The target is the acyl-coenzyme A thioesterase PaaI from unclassified Lentisphaerota.

Target sequence: MPVDYEAKKAFLNENDTFAKANGIRLEVLREGYAEAVLEANENSLNGLRTIQGGAIFTVADFAFAGGANSWGEKCIAMSAGIAFVRPGTGKVLRAVAKAVNKGRRSCLFDVEVFDEQTKLVAKVSFTGFFYEK

Starting nanobody, numbered sequentially from its first residue: DVQLQASGGGSVQAGGSLRLSCVASQNISRFNVLGWYRQVPGSQRERVALILGETIEYAGSVEGRFTISRDNAKNSIYLQMNNLKPEDSAVYYCRAAGLNDYWGQGTQVTVSS

Predicted complex (target, then binder):
Amino acid sequence: MPVDYEAKKAFLNENDTFAKANGIRLEVLREGYAEAVLEANENSLNGLRTIQGGAIFTVADFAFAGGANSWGEKCIAMSAGIAFVRPGTGKVLRAVAKAVNKGRRSCLFDVEVFDEQTKLVAKVSFTGFFYEK
Amino acid sequence: DVQLQASGGGSVQAGGSLRLSCVASQNISRFNVLGWYRQVPGSQRERVALILGETIEYAGSVEGRFTISRDNAKNSIYLQMNNLKPEDSAVYYCRAAGLNDYWGQGTQVTVSS
Repeated sequence: MPVDYEAKKAFLNENDTFAKANGIRLEVLREGYAEAVLEANENSLNGLRTIQGGAIFTVADFAFAGGANSWGEKCIAMSAGIAFVRPGTGKVLRAVAKAVNKGRRSCLFDVEVFDEQTKLVAKVSFTGFFYEK
Repeated sequence: DVQLQASGGGSVQAGGSLRLSCVASQNISRFNVLGWYRQVPGSQRERVALILGETIEYAGSVEGRFTISRDNAKNSIYLQMNNLKPEDSAVYYCRAAGLNDYWGQGTQVTVSS
């Protein structure tokens, strides 16, 4: 059955209250693909006044959650590995999540996070698990 | 380790069209950032057109006249430039970026009035 991606995106944006509280939302959602945006505020910053590593991870995680749930099957993260390539400076980060592989019970995603100058801030690899009963 | 080869520049009268091409030595589908930039001597390189993920952005001065596109099968990025103006004269550089930034060598566009 086709997934209604606009409805799924709206549902995720409304119901992930942690992402919402941290200025994070999905902007694009399609099969095996998502884009999420973080709009940084004072609560997003670390002691060096750059975007906190956890906030960077969270925008990547939300993009993954969008992409991993794009097939109409319930999926959660099973593992993630993040490499921080450069400090998150500026006000906006964009995470782009792409499926690398989708299996029957699992998936693999690559997520890249970019700043406003389109410089890579972080690269994250996720595995997801489809837990439908 | 990705080489970008830009081409398609040249001289054209105002109102004319040119199509720039940029061929990558490797599969461009792996890049989330593809773009065209331009530079006039004595100025900073400025963004002209950008693909970030599936979002496309244009500089205001070229919107409606220029179109960026890609052809993953040919490992190519294009810039279709219509209704060219003398102020579009510059060296145009293509870019592909991920962990590293890769730049083409540039191709000169000259628009005469």

No measured affinities lie behind what follows: the structures and the binding outcomes alike are computed predictions.

Trial 1 makes two mutations in the template, meaning the best design so far: F31→N + L52→M. Carrying F31→N + L52→M, the binder is predicted to be impaired in binding relative to the template. In the template, F31 (CDR1) only grazes the target's K98, while L52 (CDR2) rests against the target's R94 and F114. Neither new side chain is placed reliably by the model. N31 gives up an aromatic ring for a small polar group, and M52 is longer and more flexible than leucine; either change could plausibly hurt, and the pair cannot be separated. The template stays as it was.

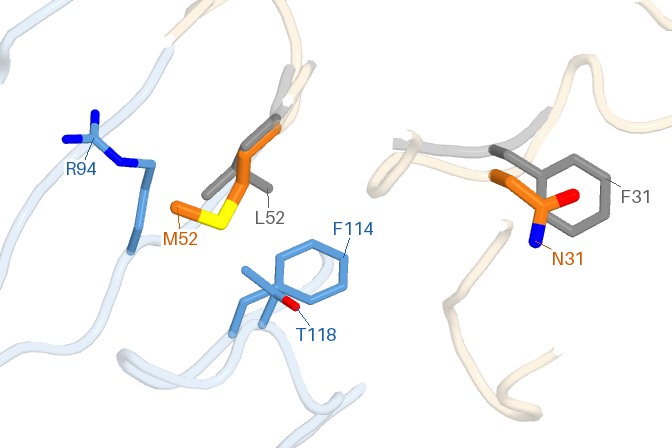
Close-up of F31→N and L52→M, with old side chains gray, new ones orange, and the target's R94, F114 and T118 blue. Each close-up shows one of several predicted models, with close polar atoms joined by dashes; only those that persist from model to model count as bonds in the text.

Trial 2 tests G53→L in CDR2. Variant G53→L behaves, in the prediction, as a compromised binder. G53 has no side chain and lies lightly against the target's Y33, E35 and V96. The model offers no trustworthy placement for L53. A likely reason is crowding, since leucine adds bulk where there was none. G53 is kept.

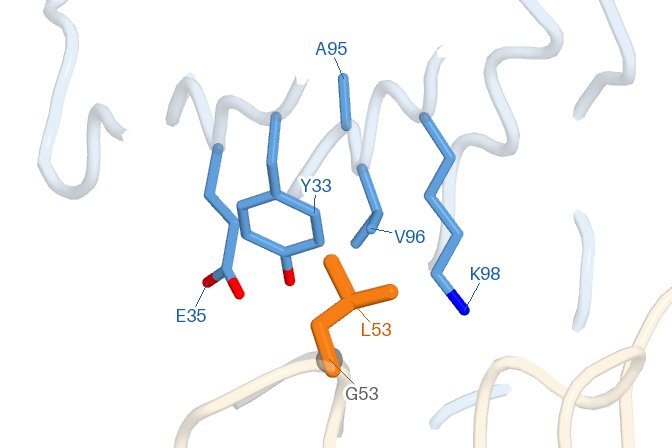
Close-up of G53→L, laid onto the earlier design's pose, with the target's Y33, E35, A95, V96 and K98.

Trial 3 tests E54→L, also in CDR2. In the E54→L variant, recognition of the target is predicted to be poorer than in the template. E54 does two jobs here: its side chain forms a salt bridge with the target's R30 and packs against the target's Y33, while its backbone hydrogen-bonds to the target's Y33 and E35. Leucine has no charge, so the salt bridge must go, which is a reasonable explanation for the loss. Where L54 would sit is uncertain. E54 remains in the template.

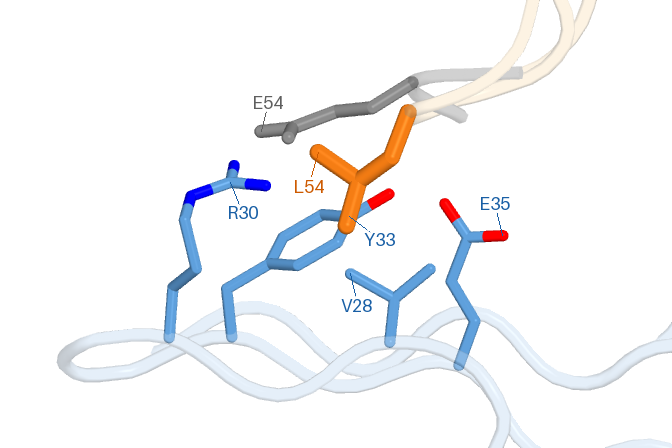
Close-up of E54→L, laid onto the earlier design's pose, with the target's V28, R30, Y33 and E35.

Trial 4 combines E54→L + T55→S. Assuming the binder acquires E54→L + T55→S, the complex with the target is expected to be less stable. The salt bridge to the target's R30 is again given up. T55, next door in CDR2, makes only slight contact with the target's E35 and R94, and serine is the same kind of hydroxyl side chain without the methyl group. Because E54→L alone already gave a poorer prediction, this pair says little about T55→S. Neither mutation is carried forward.

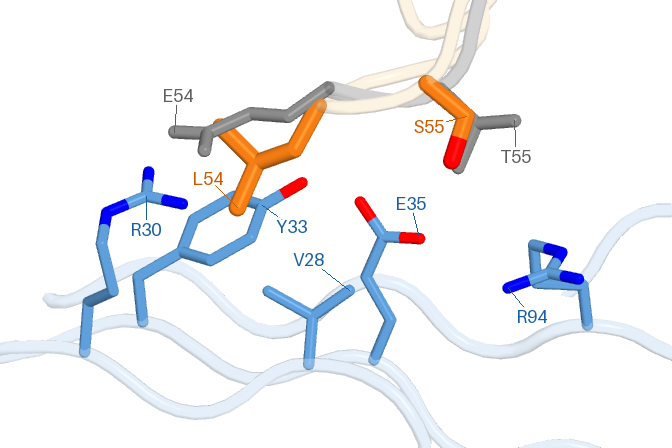
Close-up of E54→L and T55→S, laid onto the earlier design's pose, with the target's V28, R30, Y33, E35 and R94.

Trial 5 combines S29→D + G53→Q. In our computational screen, S29→D + G53→Q was predicted to weaken binding. S29 (CDR1) hydrogen-bonds to the target's K98 through its backbone, and G53 lies lightly against Y33, E35 and V96 of the target. An acid near K98 looks attractive on charge alone, so that contact does not explain the result. Added bulk at position 53 is one possible cause, as it was with leucine, but the two mutations are not separated. The template is unchanged.

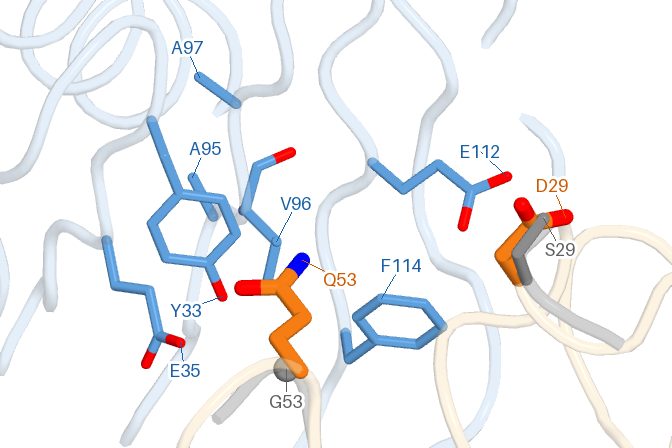
Close-up of S29→D and G53→Q, laid onto the earlier design's pose, with the target's Y33, E35, A95, V96, A97, E112 and F114.

Trial 6 moves to CDR3 with R95→Y + D101→A. Carrying R95→Y + D101→A, the binder is predicted to bind less well than the template. The side chain of R95 hydrogen-bonds to both the backbone and the side chain of the target's T118, despite sitting near the like-charged K119. D101 forms a salt bridge with that same K119. Alanine cannot keep the salt bridge, and tyrosine lacks arginine's charge and reach; the loss may come from either or both. R95 and D101 stay.

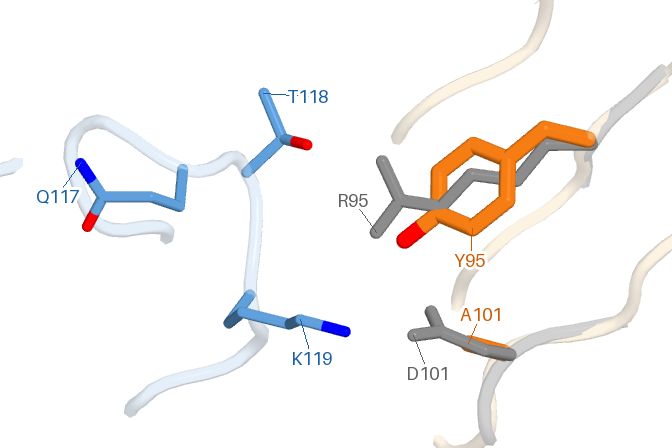
Close-up of R95→Y and D101→A, laid onto the earlier design's pose, with the target's Q117, T118 and K119.

Trial 7 combines L50→Y + G98→D. Variant L50→Y + G98→D behaves, by prediction, as a far better binder than the template. In CDR2, position 50 packs against the target's T118 both before and after, now with an aromatic ring that also carries a hydroxyl. In CDR3, G98 skims the target's E112 and L120, whereas D98 skims only L120. Elsewhere, the unchanged T55 gains a hydrogen bond to the target's R94 and packs against it. That gain may contribute, but the contacts do not show which mutation matters more. Both are carried forward in the new template.

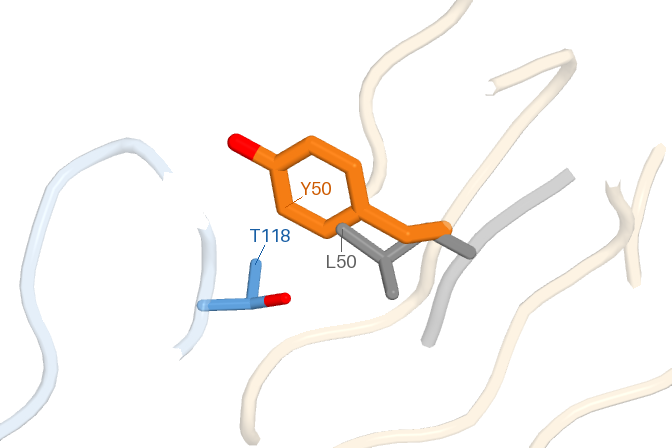
Close-up of L50→Y, with the target's T118.

Trial 8 tests V33→I in CDR1. In the V33→I variant, recognition of the target is predicted to be far poorer than in the template. V33 packs against the target's F114 and T118. Isoleucine is just as greasy but one carbon larger, so a tight fit is the likeliest explanation; the model does not settle on a position for I33. V33 is retained.

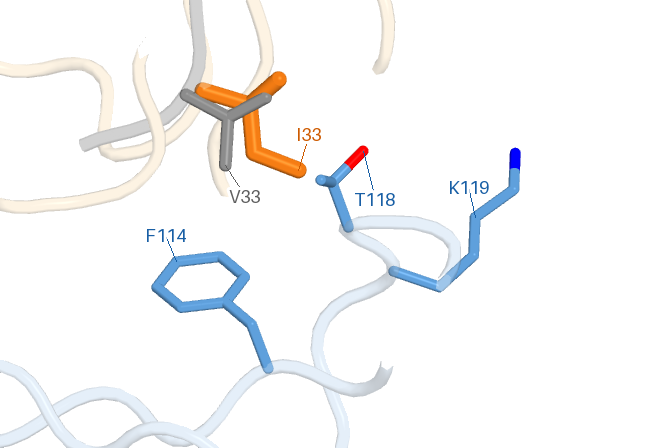
Close-up of V33→I, laid onto the earlier design's pose, with the target's F114, T118 and K119.

Trial 9 returns to CDR1 with F31→S. Assuming the binder acquires F31→S, the complex with the target is expected to be much less stable. Yet F31 only grazes the target's K98, so its direct contacts do not account for so large a drop. Serine removes a big aromatic group, which may matter more to the loop itself than to the target. The modelled position of S31 is not dependable. F31 stays.

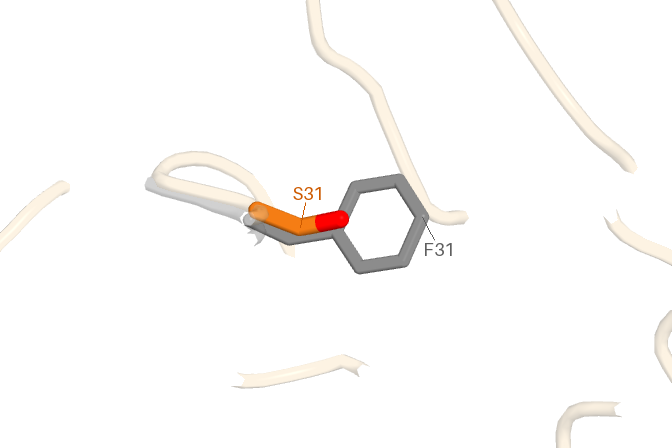
Close-up of F31→S, where no target residue is close enough to be drawn.

Trial 10 combines F31→I + R95→Y. In our computational screen, F31→I + R95→Y was predicted to weaken binding greatly. I31 is greasy but not aromatic, and Y95 cannot reproduce arginine's charge where R95 hydrogen-bonds to the target's T118. Neither replacement has a reliable pose, and the pair does not divide the blame. Both original residues are kept.

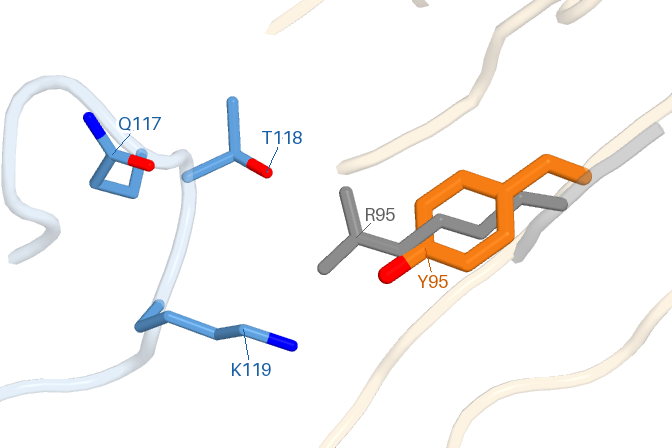
Close-up of R95→Y, with the target's Q117, T118 and K119.

Trial 11 tests L52→V in CDR2. Carrying L52→V, the binder is predicted to be impaired in binding relative to the template. The contacts would not have suggested this: L52 packs against the target's R94 and F114, and V52 touches both and T118 as well. Valine is smaller, so it may fill the space less completely, but that is only a tentative reading. L52 stays.

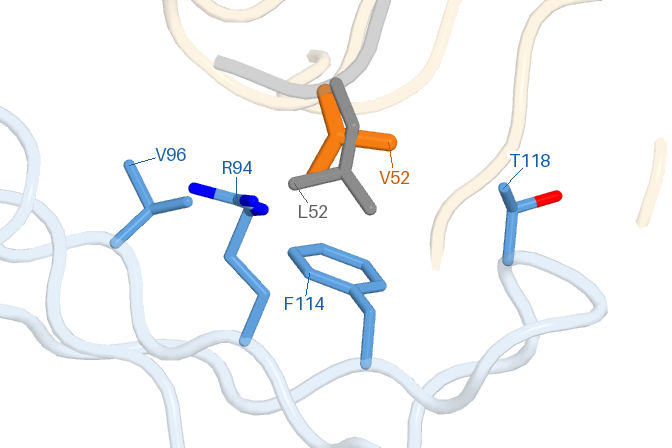
Close-up of L52→V, with the target's R94, V96, F114 and T118.

Trial 12 tests S29→Q in CDR1. Variant S29→Q behaves, in the prediction, as a binder about equivalent to the template. In this template S29 only brushes the target's K98, and Q29 does the same. Swapping one uncharged polar residue for another at such a light contact plausibly changes little. The mutation is not adopted, so S29 remains.

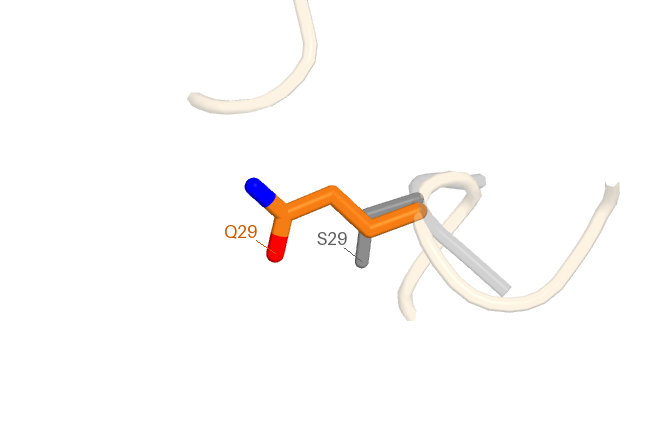
Close-up of S29→Q, where no target residue is close enough to be drawn.

Trial 13 tests D98→I in CDR3. In the D98→I variant, recognition of the target is predicted to be poorer than in the template. D98 lies lightly against the target's L120; I98 touches L120 and E112 just as lightly. Meanwhile the binder's E54 no longer packs against the target's R30. These shifts are small and do not clearly explain the result, though the loss of a charged, polar side chain may play a part. D98 is kept.

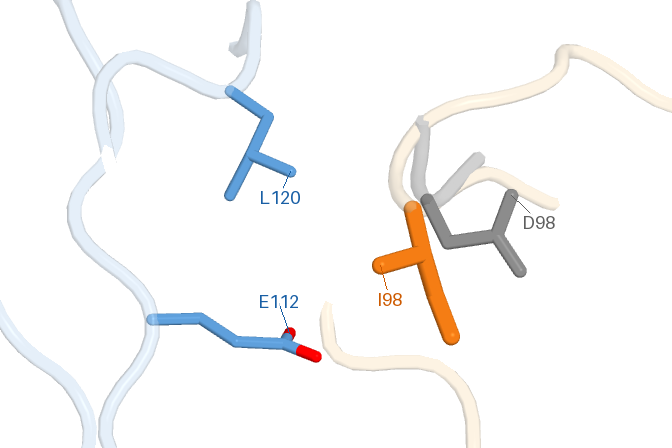
Close-up of D98→I, with the target's E112 and L120.

Trial 14 tests E54→L again, now in the template that carries Y50 and D98. Assuming the binder acquires E54→L, the complex with the target is expected to be more stable. The salt bridge with the target's R30 disappears, but the backbone hydrogen bonds to the target's Y33 and E35 persist, and L54 still packs against Y33. A greasy side chain suits that aromatic neighbor. Why the same mutation was predicted to hurt the starting design is not explained by these contacts; the surrounding residues evidently matter. L54 joins the template.

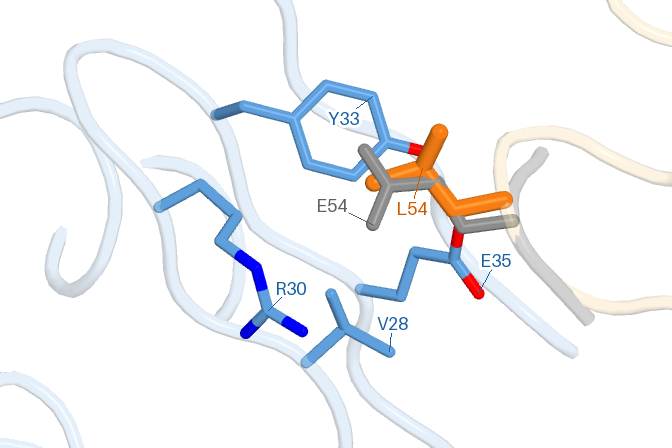
Close-up of E54→L, with the target's V28, R30, Y33 and E35.

Trial 15 combines Y50→D + L52→F in CDR2. In our computational screen, Y50→D + L52→F was predicted to weaken binding greatly. Y50 packs against the target's T118, and L52 against R94, F114 and T118. Aspartate swaps an aromatic ring for a small charge, while phenylalanine is bulkier than leucine. Either could disturb the packing, and the trial does not say which does. The template is unchanged.

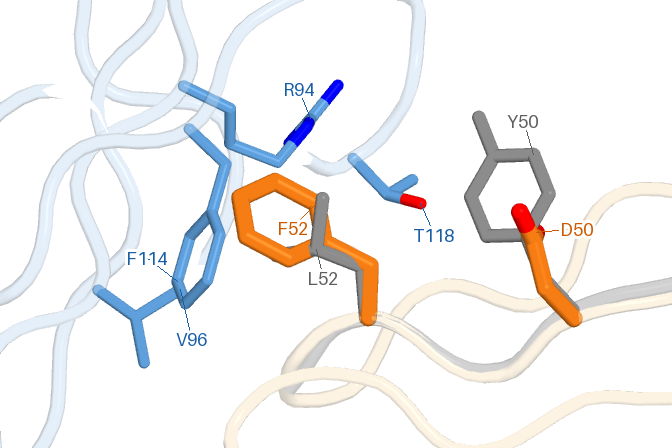
Close-up of Y50→D and L52→F, laid onto the earlier design's pose, with the target's R94, V96, F114 and T118.

Trial 16 tests R95→Y by itself. Carrying R95→Y, the binder is predicted to be far weaker in binding than the template. This isolates the position: R95's side chain hydrogen-bonds to the backbone and side chain of the target's T118, and tyrosine, shorter and uncharged, probably cannot replace that pairing. No believable pose emerges for Y95. R95 stays.

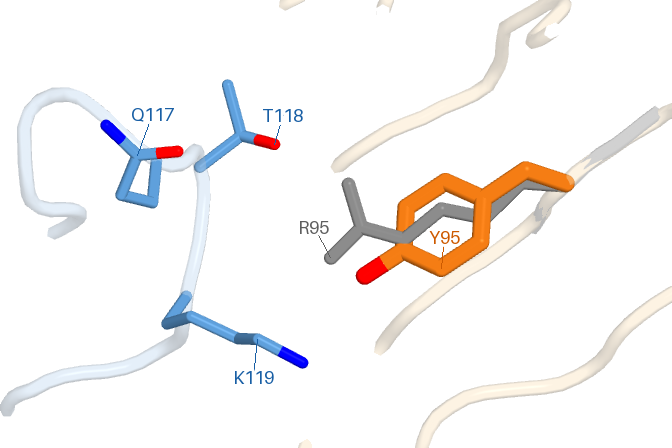
Close-up of R95→Y, laid onto the earlier design's pose, with the target's Q117, T118 and K119.

Trial 17 combines V33→A + L99→Y. Variant V33→A + L99→Y behaves, by prediction, as an improved binder. A33 (CDR1) still packs against the target's F114 but lets go of T118. In CDR3, Y99 keeps L99's packing against the target's V85 and L120 and its backbone hydrogen bond to R86, and adds packing against K123. The larger aromatic side chain may be what helps, though the smaller residue at 33 could contribute too. Both mutations enter the template.

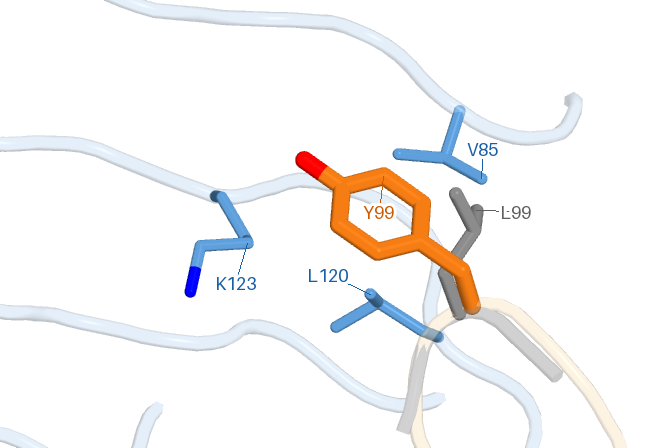
Close-up of L99→Y, with the target's V85, L120 and K123.

Trial 18 combines T55→S + N100→D. In the T55→S + N100→D variant, recognition of the target is predicted to be poorer than in the template. T55 hydrogen-bonds to the target's E35 and R94 and packs against R94; S55 keeps only the bond to E35. Position 100 in CDR3 has no steady contact with the target before or after. The lost R94 contacts offer a plausible reason, but an effect of N100→D is not excluded. T55 and N100 stay.

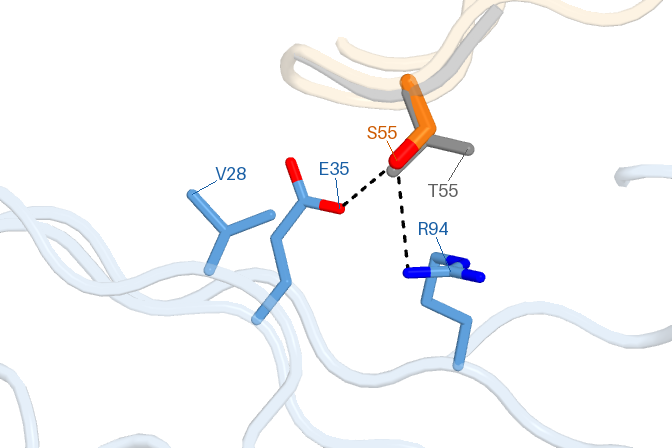
Close-up of T55→S, with the target's V28, E35 and R94.

The overall best is therefore the template from trial 17, which carries V33→A, L50→Y, E54→L, G98→D and L99→Y and is predicted to bind far better than the starting design.

Final design: DVQLQASGGGSVQAGGSLRLSCVASQNISRFNALGWYRQVPGSQRERVAYILGLTIEYAGSVEGRFTISRDNAKNSIYLQMNNLKPEDSAVYYCRAADYNDYWGQGTQVTVSS

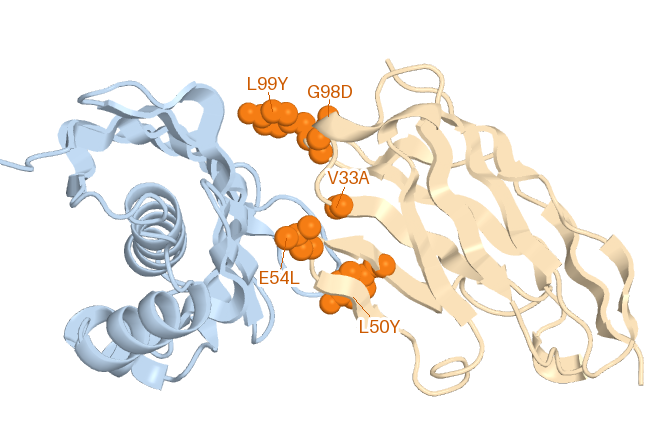
The whole final complex, with the target pale blue, the binder pale orange, and the side chains that differ from the start shown as orange spheres.

What does this target want from a binder? The predictions favor a greasy center flanked by polar anchors. At position 52, leucine is preferred against the target's R94, V96 and F114; valine alone looks worse, as do methionine and phenylalanine in pairs. Position 33 beside F114 seems to want something small: isoleucine is strongly disfavored, while alanine appears in an improved pair. Tyrosine at 50, against T118, and at 99, against V85, L120 and K123, is favored, though each arrived with a partner mutation.

Among the polar anchors, R95 is the clearest: keep its hydrogen bonds to T118 and avoid tyrosine there. Keeping D101 opposite K119 makes sense on charge, though its loss was tested only alongside R95→Y. N32, never varied, packs against V96 and F114 and hydrogen-bonds to K98 and E112. T55 is best left as threonine beside E35 and R94, with the caution that serine was tried only in pairs.

Some preferences are less direct. F31 should stay aromatic even though it hardly meets the target, and G53 should stay free of a side chain. Aspartate at 98 is favored over isoleucine, while position 29 tolerates glutamine. Leucine at 54 is favored only in the later template, a reminder to retest a mutation when its surroundings change.